Ferredoxin:thioredoxin reductase from Campylobacterota poses a mixed chemical problem for a minibinder. The site spreads across helices and loops, where sulfur-containing and aromatic side chains lie among charged groups and exposed backbone. A binder has to cover the nonpolar surface without stripping water from polar groups that it cannot pair with. All structures and binding outcomes here come from computational prediction, and none has been measured.

The target sequence is: MPQIDMSSDEFLAELEKTKKFTDKVCKQFGWVYNPNDDVNEGVLMGLARNKMLYGKRWCPCFMVIEDENGKHKSADDRICPCKPAIEKEIPEDGKCHCGIFCTPEYAASHDH

The starting binder, of 82 residues, is: SVENLVNQLKDFLPLQYPFILAIGFSAKEARKLIERNRKDVIKAVKEMAKSEKEAKKYIKKVEEAIKEFKKKLEKAMGESLN

The first helix of the binder lays Phe12 against the target's Cys61–Met63 loop and Phe19 against target Gly42, Val43, Pro60 and Cys61. From the second helix, Asn37 hydrogen-bonds to the backbone of the same loop. Every substitution is in the binder, and each variant is built from and compared with the baseline, the best design up to that point.

The predicted verdict on Ala22Ser/Leu33Tyr/Ala44Asp is reduced binding. In the baseline, Ala22 grazes target Asn36 and Val39, while Leu33 and Ala44 on the second helix rest on target Cys61 and Ile65. The variant has no reliable pose. A bulkier ring beside the cysteine or a charge beside the isoleucine could be responsible.

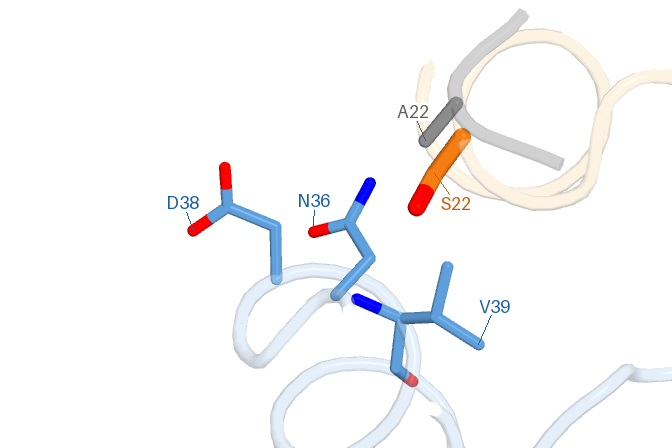
Ala22Ser is overlaid on the earlier pose near target Asn36, Asp38 and Val39, with the old side chain gray, the new one orange and target residues blue. Dashes in these pictures mark polar contacts in a single prediction; the text counts only contacts that most of the models share.

For Asp11Phe/Leu15Tyr/Ala22Arg/Phe25Lys, the model expects binding to rise sharply. On the first helix, Phe11 adds target Gln3 to the Met1 contact that aspartate makes, and Tyr15 lies against target Met6 and Arg49, where leucine only brushes the arginine. Arg22 reaches the acidic target residues Asp38 and Glu41 and forms salt bridges with them. In the binder's loop, Lys25 trades ring packing against target His97 for a hydrogen bond to its backbone. Broader packing and complementary charge probably contribute, though their shares cannot be separated. All four substitutions enter the baseline.

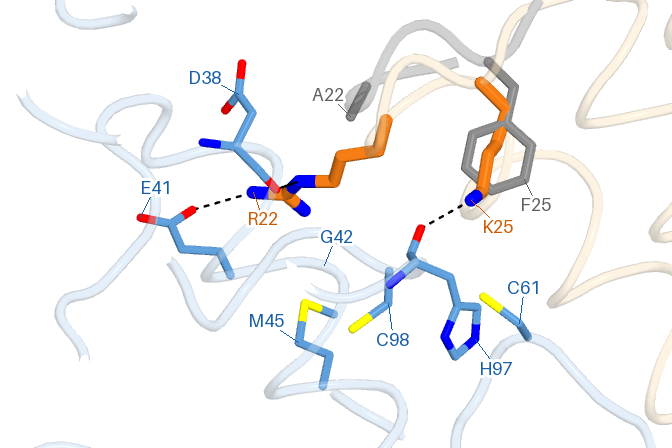
Ala22Arg/Phe25Lys is shown near target Asp38, Glu41 and His97, with the old binder laid onto the new pose.

As a result of Gln8Arg/Phe12Ala/Ile23Met/Arg36Leu, predicted affinity decreases greatly. The binder can no longer be placed with confidence. Alanine removes the ring that covers target Phe62 and Met63, a plausible cause, but the other substitutions also alter side chains that touch target Met1, Val39 and Phe62.

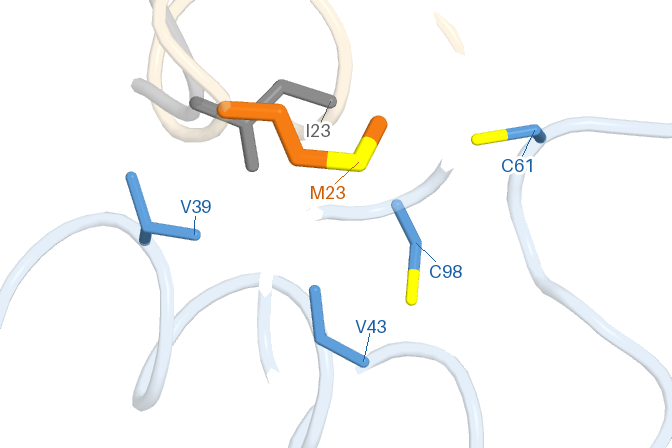
Ile23Met is shown with target Val39, Val43, Cys61 and Cys98.

The binder with Gln8Arg/Phe11Glu/Tyr15Leu/Lys25Phe is a weaker predicted hit than the baseline. Arg8 leaves target Met1 and gains hydrogen bonds to target Tyr54 and the Val64 backbone. However, Glu11 loses target Gln3, Leu15 gives up most of the tyrosine's packing, and Phe25 forfeits the bond to target His97. The new polar contacts apparently fail to repay these losses.

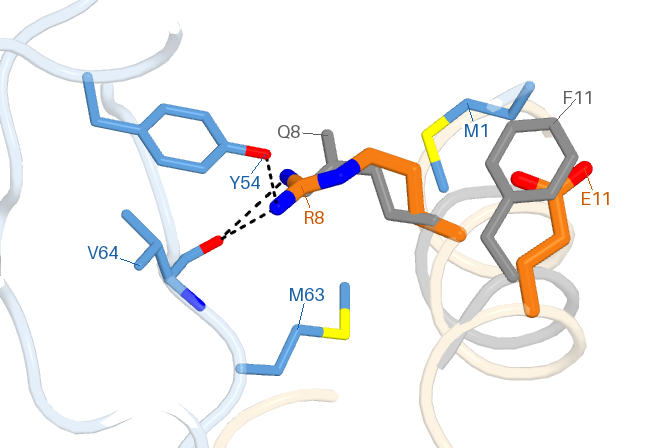
Gln8Arg/Phe11Glu is shown near target Met1, Tyr54, Met63 and Val64, with the old binder laid onto the new pose.

The computed verdict on Gln8Tyr/Asp40Ile is greatly reduced binding. In the baseline, Gln8 touches target Met1, and Asp40 on the second helix scarcely reaches target Ile65. The variant has no dependable pose, and these modest contacts do not explain so large a drop.

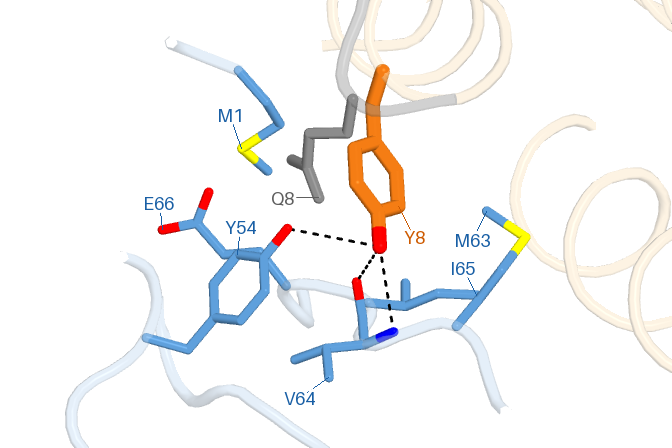
Gln8Tyr is shown with target Met1, Tyr54 and Met63.

For Leu9Phe/Phe19Tyr, the model expects binding to fall steeply. Both substitutions enlarge side chains already in contact: Leu9 with target Met63, and Phe19 with the patch around target Gly42 and Pro60. No trustworthy complex emerges. Crowding, or a hydroxyl buried without a partner, may be the reason.

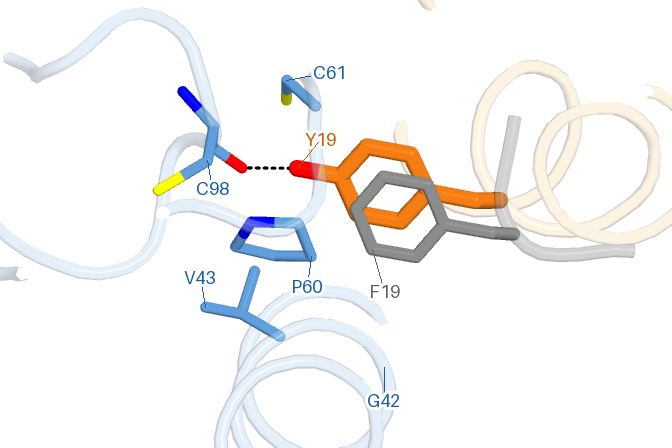
Phe19Tyr is shown with target Gly42, Val43, Pro60 and Cys61.

As a result of Phe11Pro/Phe12Asn/Ile23Val/Val41Met, modelled affinity decreases greatly. The variant lacks the rings that meet the target's N-terminus and its Phe62 and Met63, and its placement is uncertain. Proline may also distort the first helix, while positions 23 and 41 change size against target Val39 and Met63.

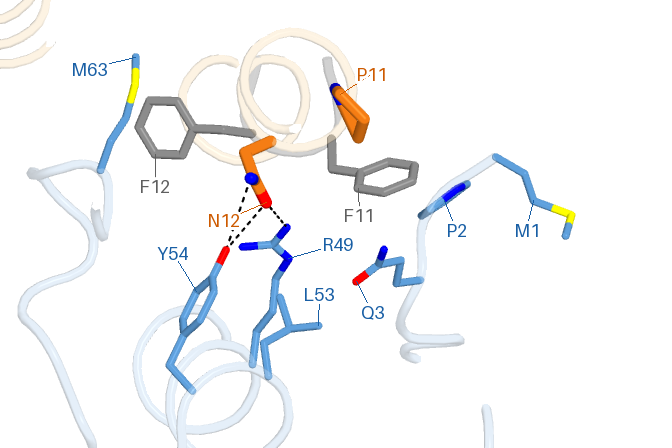
Phe11Pro/Phe12Asn is shown with target Met1, Gln3, Leu53 and Met63.

The binder with Phe12Pro/Ile23Val/Asp40Leu is predicted to be a far weaker hit than the baseline. It has no well-defined pose. Proline at position 12 removes both the ring against target Phe62 and Met63 and a backbone hydrogen-bond donor within the helix. That makes it a likely contributor, although it is not tested alone.

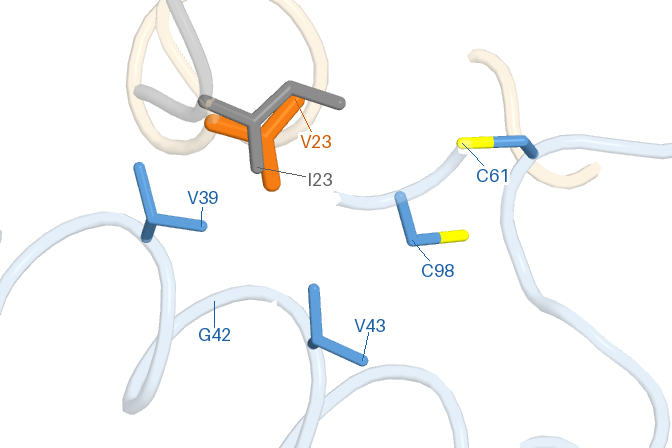
Ile23Val is shown with target Val39, Gly42 and Cys98.

The predicted verdict on Gln8Tyr/Ile23Asn/Arg36Trp is reduced binding. Tyr8 keeps target Met1, adds Met63 and hydrogen-bonds to Tyr54, while Trp36 extends from target Phe62 to His97. Against these gains, Asn23 sets a polar amide on nonpolar target Val39, binder Tyr15 loses its packing, and binder Gln16 loses its hydrogen bond to the target Cys61 backbone. Local gains seem to be outweighed by costs further along the first helix.

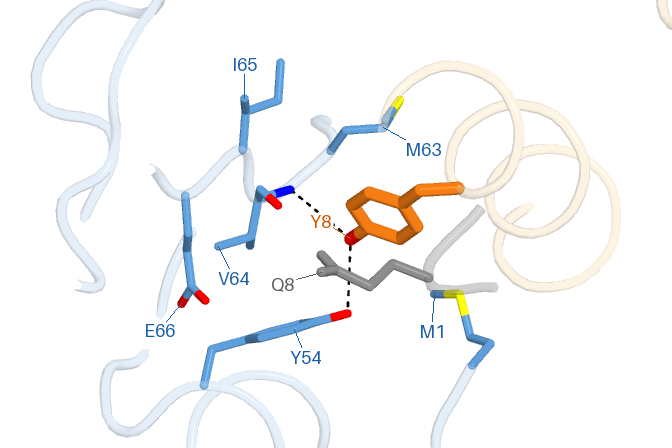
Gln8Tyr is shown among target Met1, Tyr54, Met63 and Val64.

For Phe12Val/Phe19Leu, the model expects binding to fall. Val12 retains target Met63 but no longer reaches Phe62, and Leu19 retains target Gly42, Pro60 and Cys61 but loses Val43. Both replacements are nonpolar, which suggests that size and shape matter at one or both positions, beyond hydrophobicity alone.

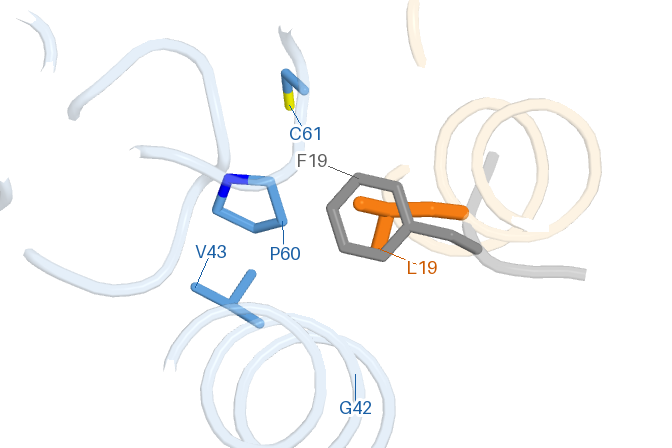
Phe19Leu is shown with target Gly42, Val43, Pro60 and Cys61.

As a result of Tyr15Gln/Phe19Ile/Leu33Tyr, computed affinity decreases greatly. The first helix loses the rings facing target Arg49 and Pro60, and the second gains bulk against target Cys61 and Phe62. Poorer fit is a reasonable inference, but there is no reliable pose to confirm it.

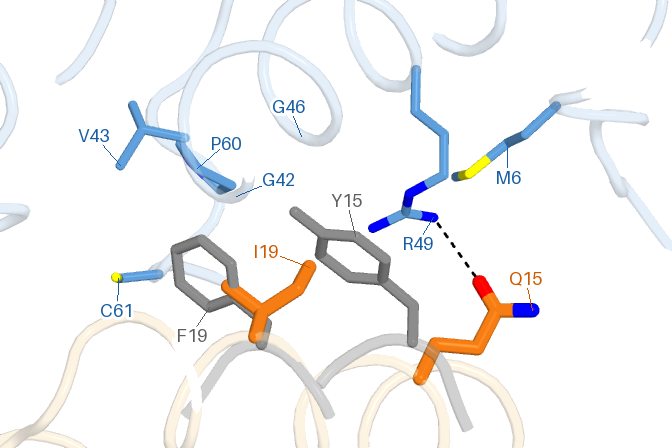
Tyr15Gln/Phe19Ile is shown with target Met6, Gly42, Arg49 and Pro60.

The binder with Gln8Met/Phe12Tyr/Leu33Glu is a far weaker predicted hit than the baseline. Its position on the target is unresolved. Glu33 brings a charge to where leucine meets target Cys61 and Phe62, and Tyr12 adds a hydroxyl near target Phe62 and Met63. Either group could be costly to remove from water.

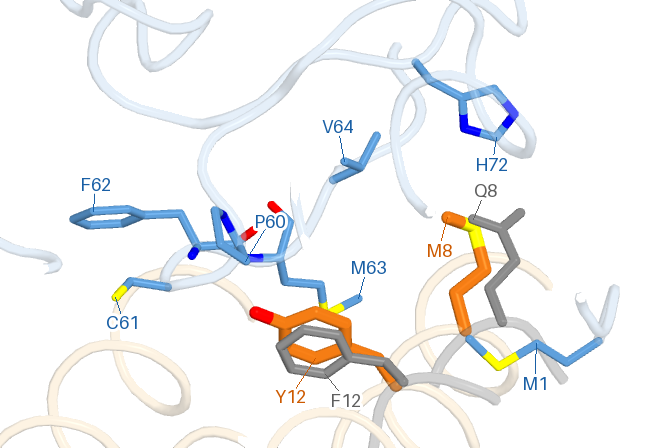
Gln8Met/Phe12Tyr is shown with target Met1, Phe62 and Met63.

The modelled verdict on Gln8Met/Phe12His/Glu47Ile is greatly reduced binding, again without a dependable pose. Histidine offers target Phe62 and Met63 a smaller, more polar ring than phenylalanine. This may matter more than removing binder Glu47, which only skims target Lys73 in this baseline.

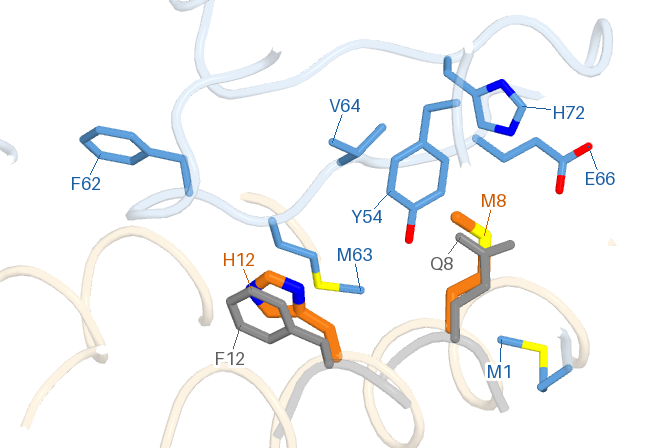
Gln8Met/Phe12His is shown with target Met1, Tyr54, Phe62 and Met63.

For Gln16Phe/Arg36Trp, the model expects binding to rise sharply. Phe16 replaces a hydrogen bond to the backbone of target Cys61 with packing against that residue. Trp36 meets target Phe62, as arginine does, but with a broad, uncharged ring. Elsewhere, binder Phe11 gains target Pro2 and Leu53, while binder Arg22 loses its salt bridge to target Glu41. Aromatic cover from both helices plausibly suits this nonpolar stretch of loop, although neither substitution is isolated. Both join the baseline.

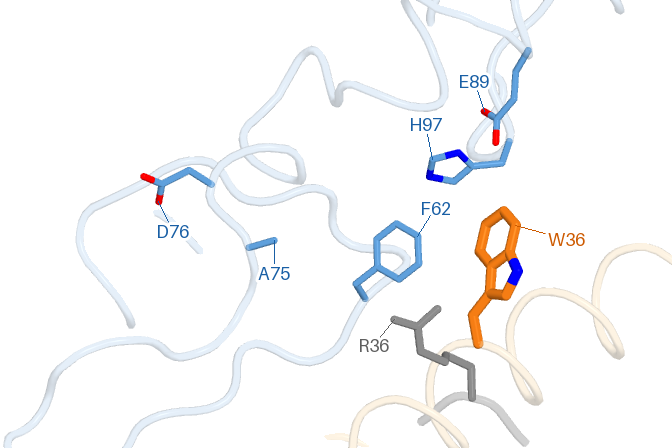
Arg36Trp is shown with target Phe62, Glu89 and His97.

As a result of Phe19Gln/Asp40Tyr, predicted affinity decreases greatly. Gln19 holds only target Pro60, losing Gly42 and Cys61. In the current baseline, Asp40 forms a salt bridge with target Arg78, which Tyr40 exchanges for contact with target Ile65 and Ser74. The bridge from binder Glu47 to target Lys73 also disappears, so lost packing and lost charge pairing may both count.

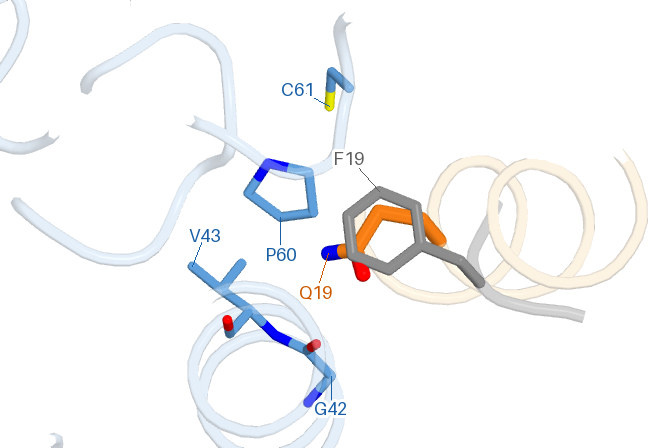
Phe19Gln is shown with target Gly42, Val43, Pro60 and Cys61.

The binder with Phe11Tyr/Lys25Arg is expected to be a weaker hit than the baseline. Phe11 nestles among target Met1, Pro2, Gln3 and Leu53, whereas Tyr11 keeps only Met1. Arg25 has no stable target contact, so it escapes the like charge of target Lys95 but loses the bond to the His97 backbone. Even conservative exchanges appear able to unseat these contacts.

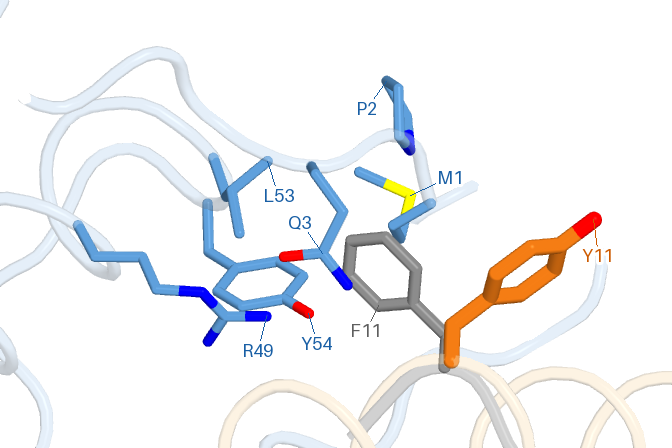
Phe11Tyr is shown with target Met1, Pro2, Gln3 and Leu53.

The predicted verdict on Phe12Leu/Asp40Gln is greatly reduced binding. Leu12, like valine earlier, touches target Met63 but misses Phe62. Neutral Gln40 lies against target Ile65 and Ala75 instead of pairing with Arg78. Binder Phe11 also loses part of its packing and binder Glu47 its salt bridge, suggesting that the disturbance spreads across the interface.

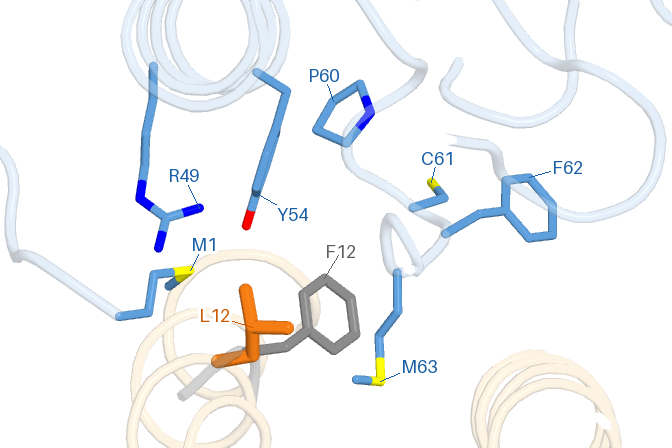
Phe12Leu is shown with target Cys61, Phe62 and Met63.

For Asn4Leu/Pro14Ala/Ser80Asn, the model expects binding to rise. Positions 4 and 80 make no lasting target contact before or after, and position 14 only grazes target Gln3 in either form, so contacts do not explain the gain. Replacing proline with helix-favoring alanine may steady the first helix, but that remains an inference. All three substitutions are carried into the baseline.

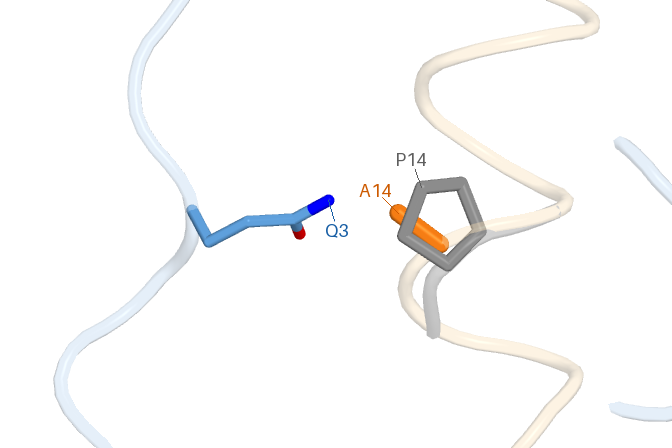
Pro14Ala is shown with target Gln3.

As a result of Phe11Glu/Tyr15Glu/Phe19Asn/Ile23Tyr, computed affinity decreases greatly. Glu11 retains only target Met1, Glu15 leaves target Met6 and Arg49, and Asn19 makes no persistent contact. Tyr23 shifts from target Val39 and Gly42 to Asp38, whose salt bridge with binder Arg22 is lost. Smaller polar side chains probably cannot replace the aromatic face of this helix.

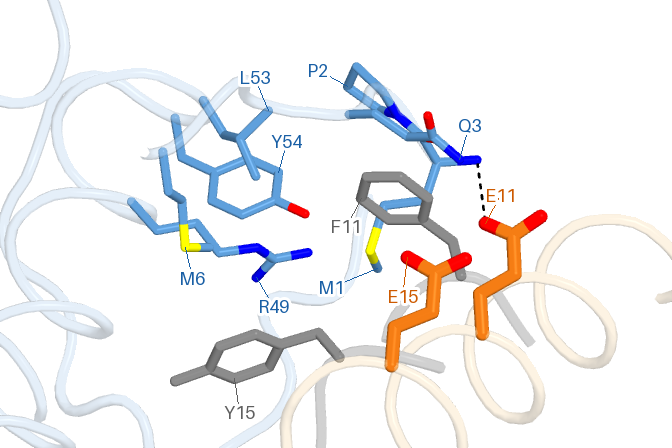
Phe11Glu/Tyr15Glu is shown with target Met1, Gln3, Met6 and Arg49.

The best design overall carries Asn4Leu/Asp11Phe/Pro14Ala/Leu15Tyr/Gln16Phe/Ala22Arg/Phe25Lys/Arg36Trp/Ser80Asn. It is predicted to bind far better than the starting binder, with a confidently modelled interface.

Its sequence is: SVELLVNQLKFFLAYFYPFILRIGKSAKEARKLIEWNRKDVIKAVKEMAKSEKEAKKYIKKVEEAIKEFKKKLEKAMGENLN

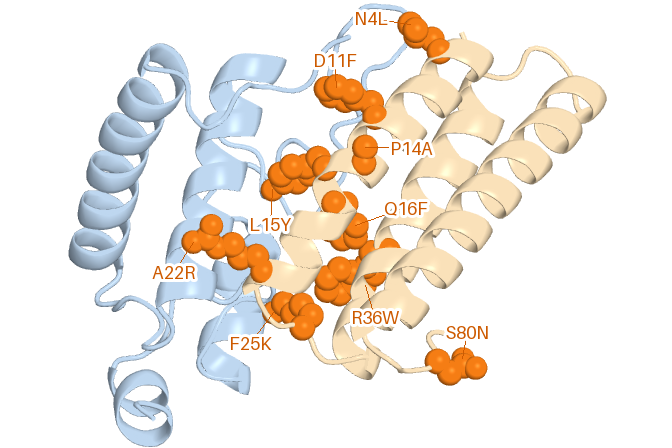
The final complex is shown with the target pale blue, the binder pale orange and the side chains that differ from the start as orange spheres.

The predictions favor a first helix with an extended aromatic face. Phe11 meets the target's N-terminus and Leu53, Phe12 covers target Phe62 and Met63, Tyr15 lies on target Met6 and Arg49, Phe16 touches target Cys61, and Phe19 spans target Gly42, Pro60 and Cys61. Every variant that replaces Phe12 or Phe19 fares worse, even with tyrosine or leucine, although each also carries other substitutions. The favored designs keep nonpolar Ile23 and Leu33 beside this face, place Trp36 against target Phe62 and His97, and retain the hydrogen bonds from Asn37 to the target backbone.

Around that core, the predictions favor complementary polar groups: binder Arg22, Glu29, Asp40 and Glu47 pair with target Asp38, Lys95, Arg78 and Lys73, respectively, and binder Lys25 bonds to the backbone of target His97. They weigh against shrinking the aromatic residues or making them more polar, placing tyrosine or glutamate at position 33, removing the charge at position 40, and having proline within the first helix.